The starting design was a 112-residue nanobody (VHH) directed at a BrnT family toxin from Pseudomonadota.

Target sequence: MKITFDPHKNARNRQKQGIDLAEIEAVFYDPYAITIEDLDHDEERFVTIGQDHLGRVVIVAYHYRGNHELRVISARTAQRHERQHDEQEAHHARTR

Starting design: EVQLVESGGGLVQAGGSLRLSCVASGISISNHIMAWYRQPPGNERDWVATIIASSTYYADSVKGRFTVSRDNAKNTLYLQMNSLEPEDTATYYCWDLQTKIWGQGTLVTVSS

Predicted complex (target, then binder):
């Protein structure tokens, strides 16, 4: 599985969200992460909610490009109400 | 310990059908990104199908003949294979992205 992103979008995401898209792979390897379809767009998108390498709950938006490629669009830290949903799915020990 | 165990492989004549199972233990796979791969004799491991949430994706060579699905109550991933061809002969593996675990594989042999 390849995880890719547009370098131009990454620069913007780092500036706005403080998250480098090259460093969010751990979110996909979180065994308690939640993946949902994002139906608010013209094209098929997915959102994965999980912990990054720093233990932050991160929301990652991406396309599946077929043939083992996840094309990441953006990532941001979860807001309080979004973390409460993730914490119900995950064992509470995961987050401190 | 997390494990994936494939089953359902065997010998089948061309045009036949098989259903493969991948039973997961040690973790729930209901929210996982999972895939089926196959390795033909003497060849590289090739992607077959992926399931993400409720969406499914297929390699062109199996599209319309194979269906990937998941039964959360049984913690099991399935691959329904219809209209089998000799070129489908391979060891089939299930794979879980979030744990990076592969199953041990199940052999499918399609005779003409």
């Amino acid at each position: 599985m390849k995880i890719t992103f547009d370098p131009h979008k990454n620069a913007r995401n780092r500036q706005k969200q403080g998250i480098d898209l090259a460093e969010i792979e751990a979110v996909f390897y979180d065994p308690y992460a939640i993946t949902i379809e994002d139906l608010d767009h013209d094209e098929e998108r997915f959102v994965t909610i999980g912990q990054d390498h720093l233990g932050r709950v991160v929301i990652v938006a991406y396309h599946y490009r077929g043939n083992h490629e996840l094309r990441v669009i953006s990532a941001r830290t979860a807001q309080r109400h979004e973390r409460q949903h993730d914490e119900q799915e995950a064992h509470h020990a995961r987050t401190r | 310990e997390v494990q994936l165990v494939e089953s359902g492989g065997g010998l089948v004549q061309a045009g036949g059908s098989l259903r493969l199972s991948c039973v997961a233990s040690g973790i729930s796979i209901s929210n996982h990104i999972m895939a089926w791969y196959r390795q033909p004799p003497g060849n590289e491991r090739d992607w077959v199908a992926t399931i993400i949430a409720s969406s499914t994706y297929y390699a062109d060579s199996v599209k319309g003949r194979f269906t990937v699905s998941r039964d959360n109550a049984k913690n099991t991933l399935y691959l329904q294979m219809n209209s089998l061809e000799p070129e489908d002969t391979a060891t089939y593996y299930c794979w879980d992205l979030q744990t990076k675990i592969w199953g041990q594989g199940t052999l499918v042999t399609v005779s003409s």

Numbering is sequential along each chain, with no antibody scheme applied. The binder's CDR2 lay against target Glu37, Glu44, Phe46 and Tyr64. CDR1 met target Pro31 and Ile34, CDR3 met target Met1, Tyr29 and Asp30, and framework Trp47 rested on target His68.

All structures and changes in binding here were computed, not measured. Each design was built from and compared with the best so far, called the reference, which was initially the starting design.

## Design 1: Ile33→Gly

Ile33, in CDR1, only grazed target Met1, Phe28, Thr35 and Tyr62. Under Ile33→Gly, the predicted interface became much weaker, and the edit was dropped. No reliable pose emerged. Despite its light contacts, isoleucine may have filled space or steadied the loop, which flexible glycine could not do.

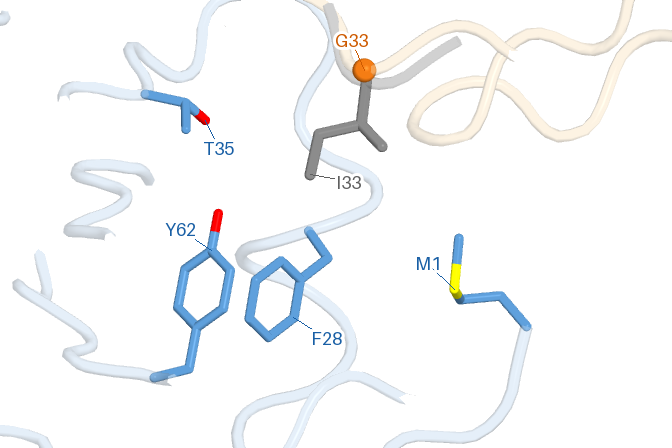
Ile33→Gly laid onto the reference pose near target Met1, Phe28, Thr35 and Tyr62, with the old side chain gray, the new one orange and target residues blue. Dashes in these pictures mark polar contacts in a single prediction; the text follows the consensus of the predictions, so the two can differ.

## Design 2: Leu97→Pro

Leu97, in CDR3, packed against target Met1 and Tyr29. Leu97→Pro was expected to leave binding about unchanged and was not kept. Proline touched target Met1 and His68. Elsewhere, the binder gained contacts with target Thr35 and Ile36, including a backbone hydrogen bond from Asn31 to Thr35, while Trp47, Trp95 and Gln98 lost packing. The changes may have cancelled out.

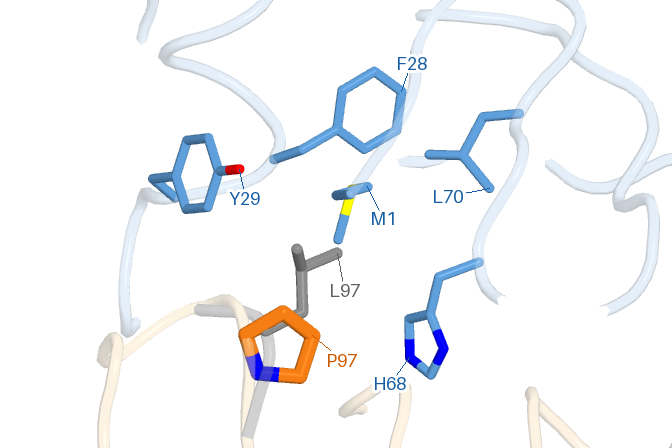
Leu97→Pro with target Met1, Phe28, Tyr29, His68 and Leu70.

## Design 3: Ile27→Phe

Ile27, in CDR1, had no consistent contact with the target. With Ile27→Phe, predicted binding went sharply downward, so isoleucine stayed. The variant could not be placed with confidence. The contacts did not explain this, though the larger ring may have disturbed the loop's shape.

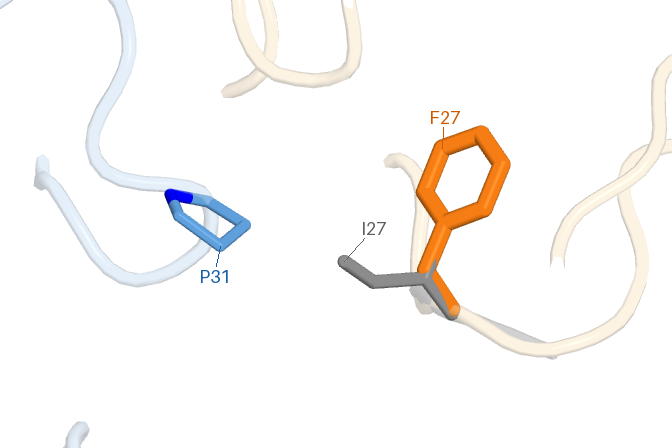
Ile27→Phe laid onto the reference pose near target Pro31.

## Design 4: Ile33→Phe

This edit put an aromatic ring where Ile33 brushed target Met1, Phe28, Thr35 and Tyr62. The predicted effect of Ile33→Phe was much weaker binding, and it was discarded. No dependable pose was found. Together with the glycine result, this suggested a space suited to a medium-sized side chain.

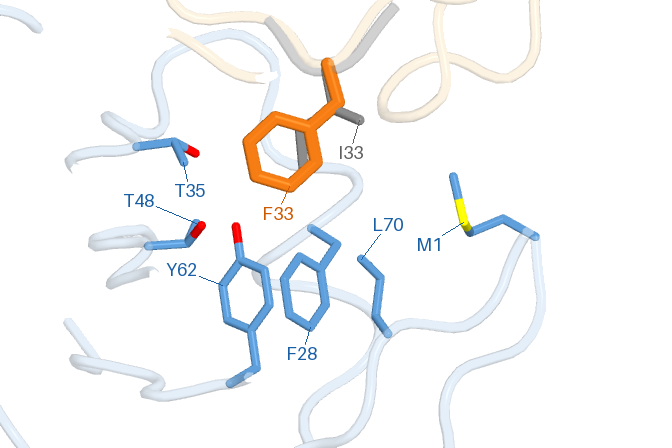
Ile33→Phe laid onto the reference pose near target Met1, Phe28, Thr35 and Tyr62.

## Design 5: Ser54→Ala

Ser54, in CDR2, hydrogen-bonded to target Glu37. Under Ser54→Ala, the modelled interface was neither clearly stronger nor weaker, and the reference stood. Alanine, lacking the hydroxyl, made only glancing contact with Glu37. The lost bond probably contributed little, as is common where water can take a partner's place.

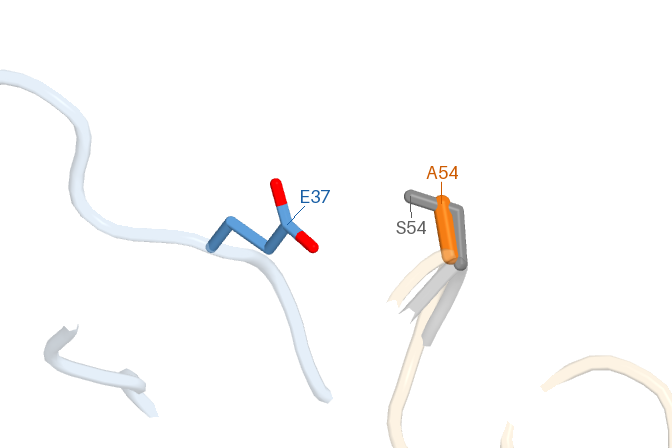
Ser54→Ala beside target Glu37.

## Design 6: Gln98→Leu

Gln98, in CDR3, lay against target Tyr29 and Asp30 and hydrogen-bonded to the Asp30 backbone. Gln98→Leu was predicted to weaken binding greatly and was not kept. Its pose was uncertain. Leucine has no polar side-chain atoms, so it may have been a poor match for this stretch of target backbone.

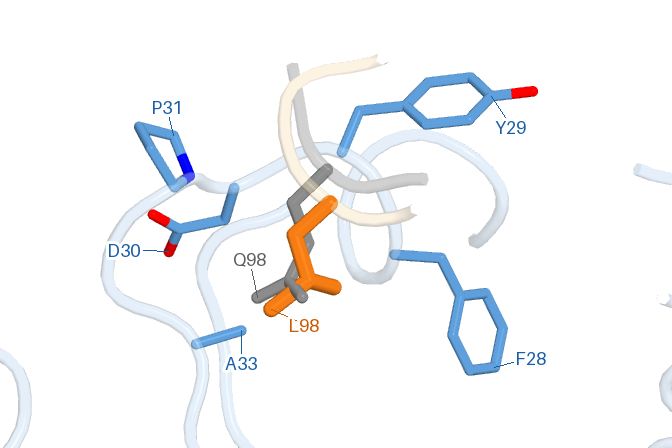
Gln98→Leu with target Tyr29, Asp30, Pro31 and Ala33.

## Design 7: Thr99→Ser

Thr99, in CDR3, lightly touched target Pro31. Under Thr99→Ser, computed binding fell steeply, so threonine stayed. No trustworthy pose resulted. So light a contact did not account for the loss, although threonine's extra methyl group may have helped shape the short loop.

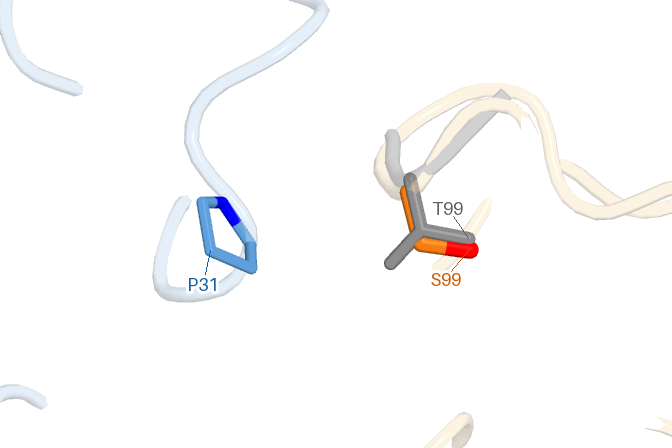
Thr99→Ser laid onto the reference pose near target Pro31.

## Design 8: Ser55→Ile

Ser55, in CDR2, hydrogen-bonded to target Glu37 and Glu44 and packed against target Phe46. The expected effect of Ser55→Ile on binding was close to none, and serine was retained. Isoleucine gave up the hydrogen bonds and packed on Glu37 and Phe46. Binder Leu97 gained target Phe28, while Gln98 lost its packing on target Asp30. Nonpolar contact seemed to offset the polar losses.

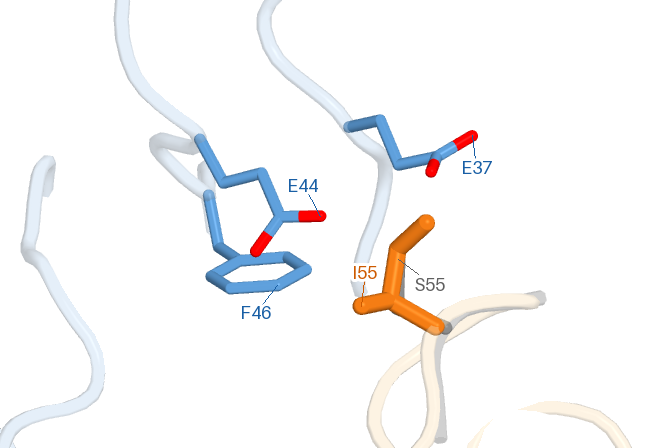
Ser55→Ile with target Glu37, Glu44 and Phe46.

## Design 9: Asn31→His

Asn31, in CDR1, rested against Ile34 on a target strand. Under Asn31→His, the predicted interface became stronger, and this design became the reference. Histidine kept that packing and added hydrogen bonds to target Thr35, through its own backbone and from its side chain to the target's backbone. Binder Ala53 gained contact with target Ile36, while Gln98 lost its bond to target Asp30. A ring able both to pack and to hydrogen-bond plausibly suited the strand's edge.

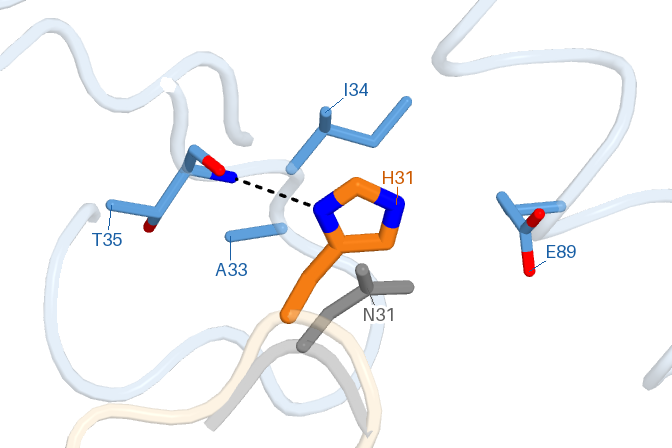
Asn31→His with target Ala33, Ile34, Thr35 and Glu89.

## Design 10: Ser54→Tyr

Here Ser54, hydrogen-bonded to target Glu37, gave way to a large aromatic residue. Ser54→Tyr was expected to leave binding much as it was and was not adopted. Tyrosine bonded to Glu37 through its backbone, and its ring found no steady partner. The side chain probably faced solvent.

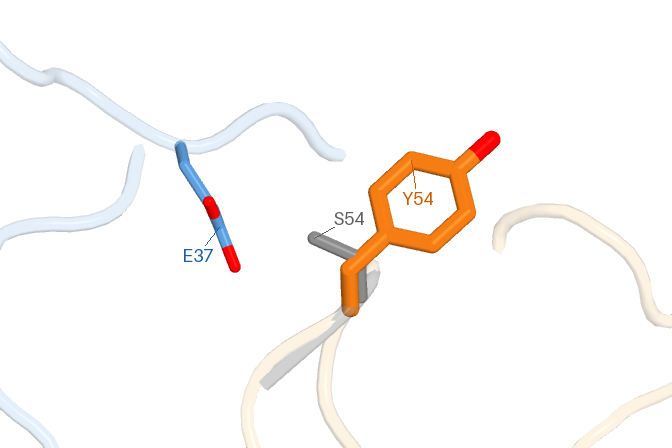
Ser54→Tyr beside target Glu37.

## Design 11: Leu97→Trp

Leu97 sat against target Met1 and Tyr29. With Leu97→Trp, predicted binding moved far downward, and leucine stayed. Tryptophan reached target Met1, Tyr64, His68 and Leu70, but the pose shifted. Binder His31 lost its bonds to target Thr35, and Gln98 came off target Tyr29. Since proline had been tolerated, bulk was the likely problem, with the ring gaining local contacts at the expense of the overall fit.

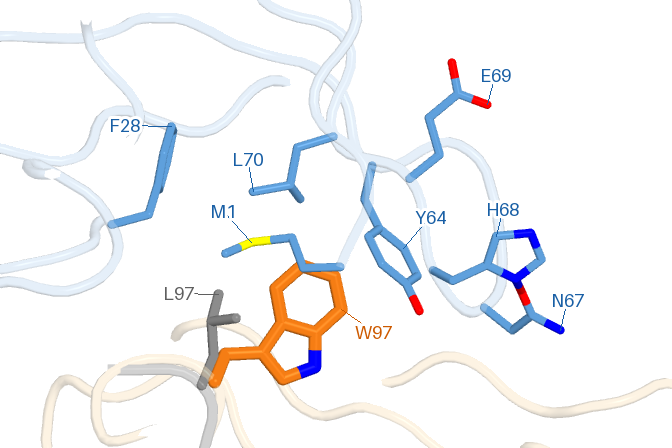
Leu97→Trp with target Met1, Tyr64, His68 and Leu70.

## Design 12: Thr50→Trp

Thr50, in CDR2, packed against target Tyr64 and hydrogen-bonded to it. The predicted effect of Thr50→Trp was much stronger binding, and this design became the reference. Tryptophan packed on target Met1 and Tyr64 and hydrogen-bonded to target His68. It probably filled room that threonine had left empty, with its ring NH supplying a polar contact.

Binder His31 traded its earlier bonds for a backbone-to-backbone bond with target Thr35. Binder Ile33 settled on Thr35 and Ala53 on target Glu37, while His32 lost its packing on target Pro31.

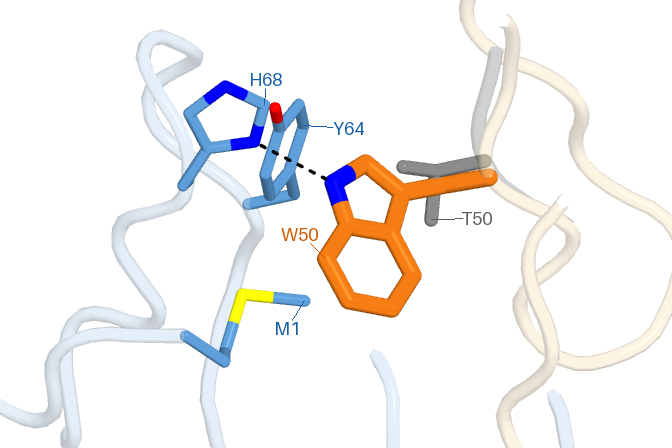
Thr50→Trp with target Met1, Tyr64 and His68.

## Design 13: Ser54→Gly

Ser54 still hydrogen-bonded to target Glu37. Under Ser54→Gly, the modelled interface stayed about as strong, and the reference was unchanged. Glycine hardly reached Glu37. With alanine and tyrosine also tolerated, this side chain appeared to matter little.

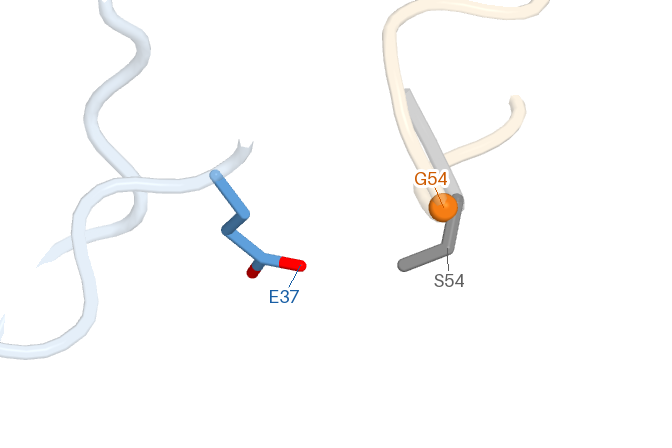
Ser54→Gly beside target Glu37.

## Design 14: Leu97→Trp

In the reference carrying Trp50, Leu97 packed only against target Tyr29. Here Leu97→Trp was predicted to weaken binding severely, and it was dropped. This time no convincing pose formed. The ring was probably still too large, and binder Trp50 now occupied part of the surface it had reached before.

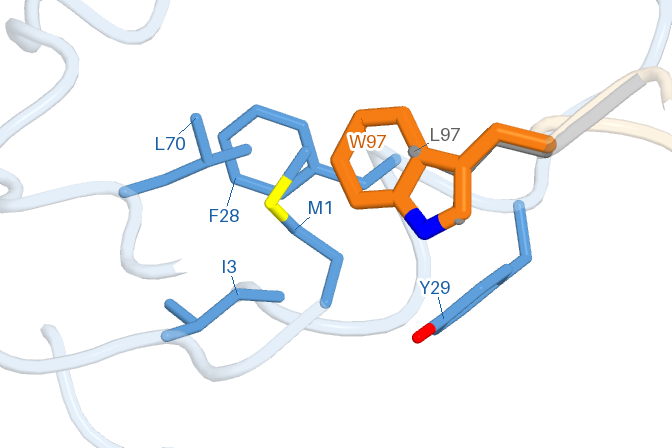
Leu97→Trp laid onto the reference pose near target Met1, Phe28, Tyr29 and Leu70.

## Design 15: Ala53→Arg

Ala53, in CDR2, nestled against target Ile36, Glu37 and Phe46. Under Ala53→Arg, expected binding dropped sharply, so alanine stayed. The complex could not be modelled reliably. Although Glu37 offered an opposite charge, arginine was probably too long for this close, partly hydrophobic site.

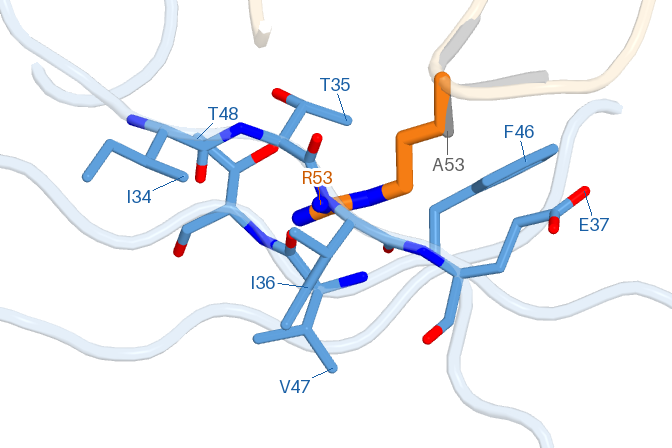
Ala53→Arg laid onto the reference pose near target Ile36, Glu37 and Phe46.

## Design 16: Tyr57→Gln

Tyr57, in CDR2, hydrogen-bonded to target Glu44 and packed against target Phe46 and Tyr64. The computed effect of Tyr57→Gln was much weaker binding, and the edit was discarded. Glutamine kept only Tyr64, and binder Ser55 lost its bond to target Glu37. New packing by His32 on target Pro31 and Trp50 on target His68 did not compensate. Tyrosine probably suited the site by offering a ring to the aromatics and a hydroxyl to the acid.

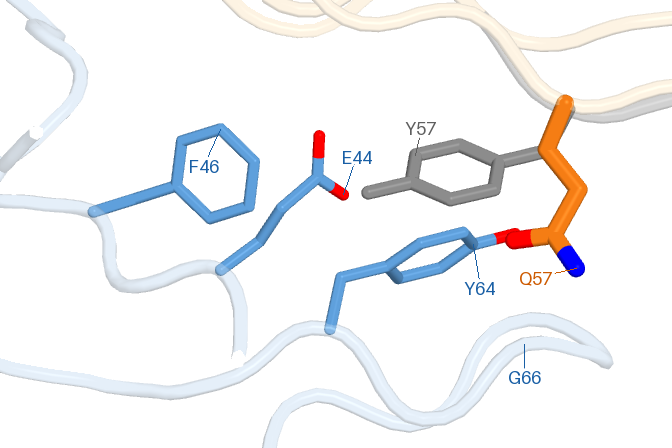
Tyr57→Gln with target Glu44, Phe46 and Tyr64.

## Design 17: His31→Asn

His31 packed on target Ile34 and paired its backbone with that of target Thr35. Under His31→Asn, which restored the starting residue, the predicted interface became far weaker, so histidine stayed. No reliable pose remained. Asparagine had made the same backbone bond in design 2, so that bond alone did not explain the result. The ring may have seated the loop better, especially with Trp50 present.

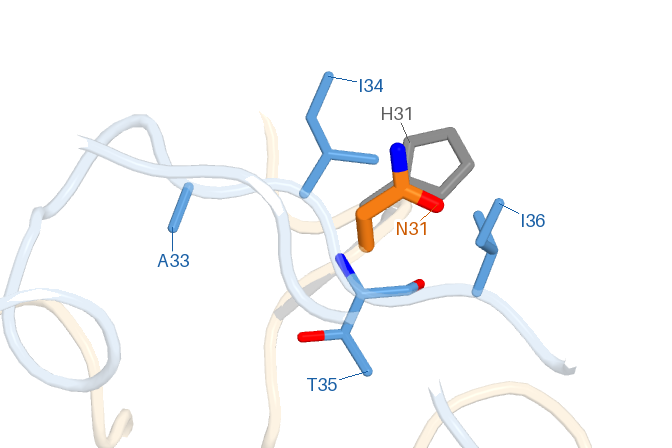
His31→Asn laid onto the reference pose near target Ile34, Thr35 and Ile36.

## What the predictions favored

The best design overall was design 12, carrying Asn31→His + Thr50→Trp. It was predicted to bind far better than the starting design, and its interface was modelled with confidence.

Final design: EVQLVESGGGLVQAGGSLRLSCVASGISISHHIMAWYRQPPGNERDWVAWIIASSTYYADSVKGRFTVSRDNAKNTLYLQMNSLEPEDTATYYCWDLQTKIWGQGTLVTVSS

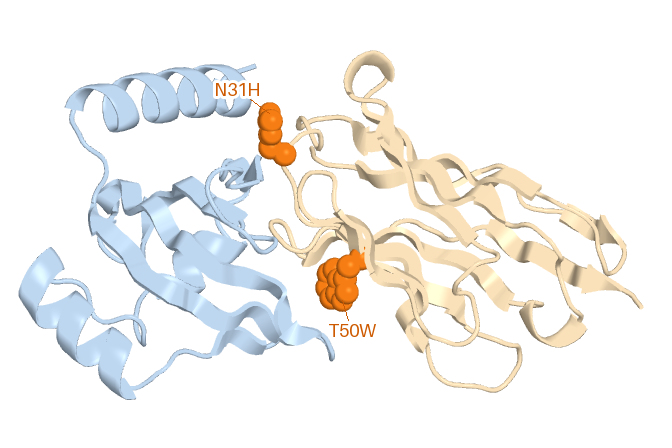
The whole final complex, with the target pale blue, the binder pale orange and the side chains that differ from the start as orange spheres.

The predictions favored aromatic side chains that could also hydrogen-bond, at three binder positions. Trp50 covered target Met1 and Tyr64 and bonded to His68. Tyr57 spanned target Phe46 and Tyr64 and bonded to Glu44. His31 lay on target Ile34, its backbone paired with Thr35.

Around these, they favored a close fit: small Ala53 against target Ile36, Glu37 and Phe46, medium-sized Ile33 on target Thr35, and a compact residue at 97, where leucine met target Tyr29. Polar Gln98 bonded to the backbone of target Asp30 and Ala33. Ile27 and Thr99 both packed on target Pro31 in the final model and were best left alone, despite their scant initial contacts. Position 54 accepted every replacement tried, and position 55 accepted isoleucine, without predicted gain.

The changes to avoid, by these predictions, were added bulk at 27, 33, 53 or 97, trimming at 33 or 99, leucine at 98, and loss of the ring at 31 or 57.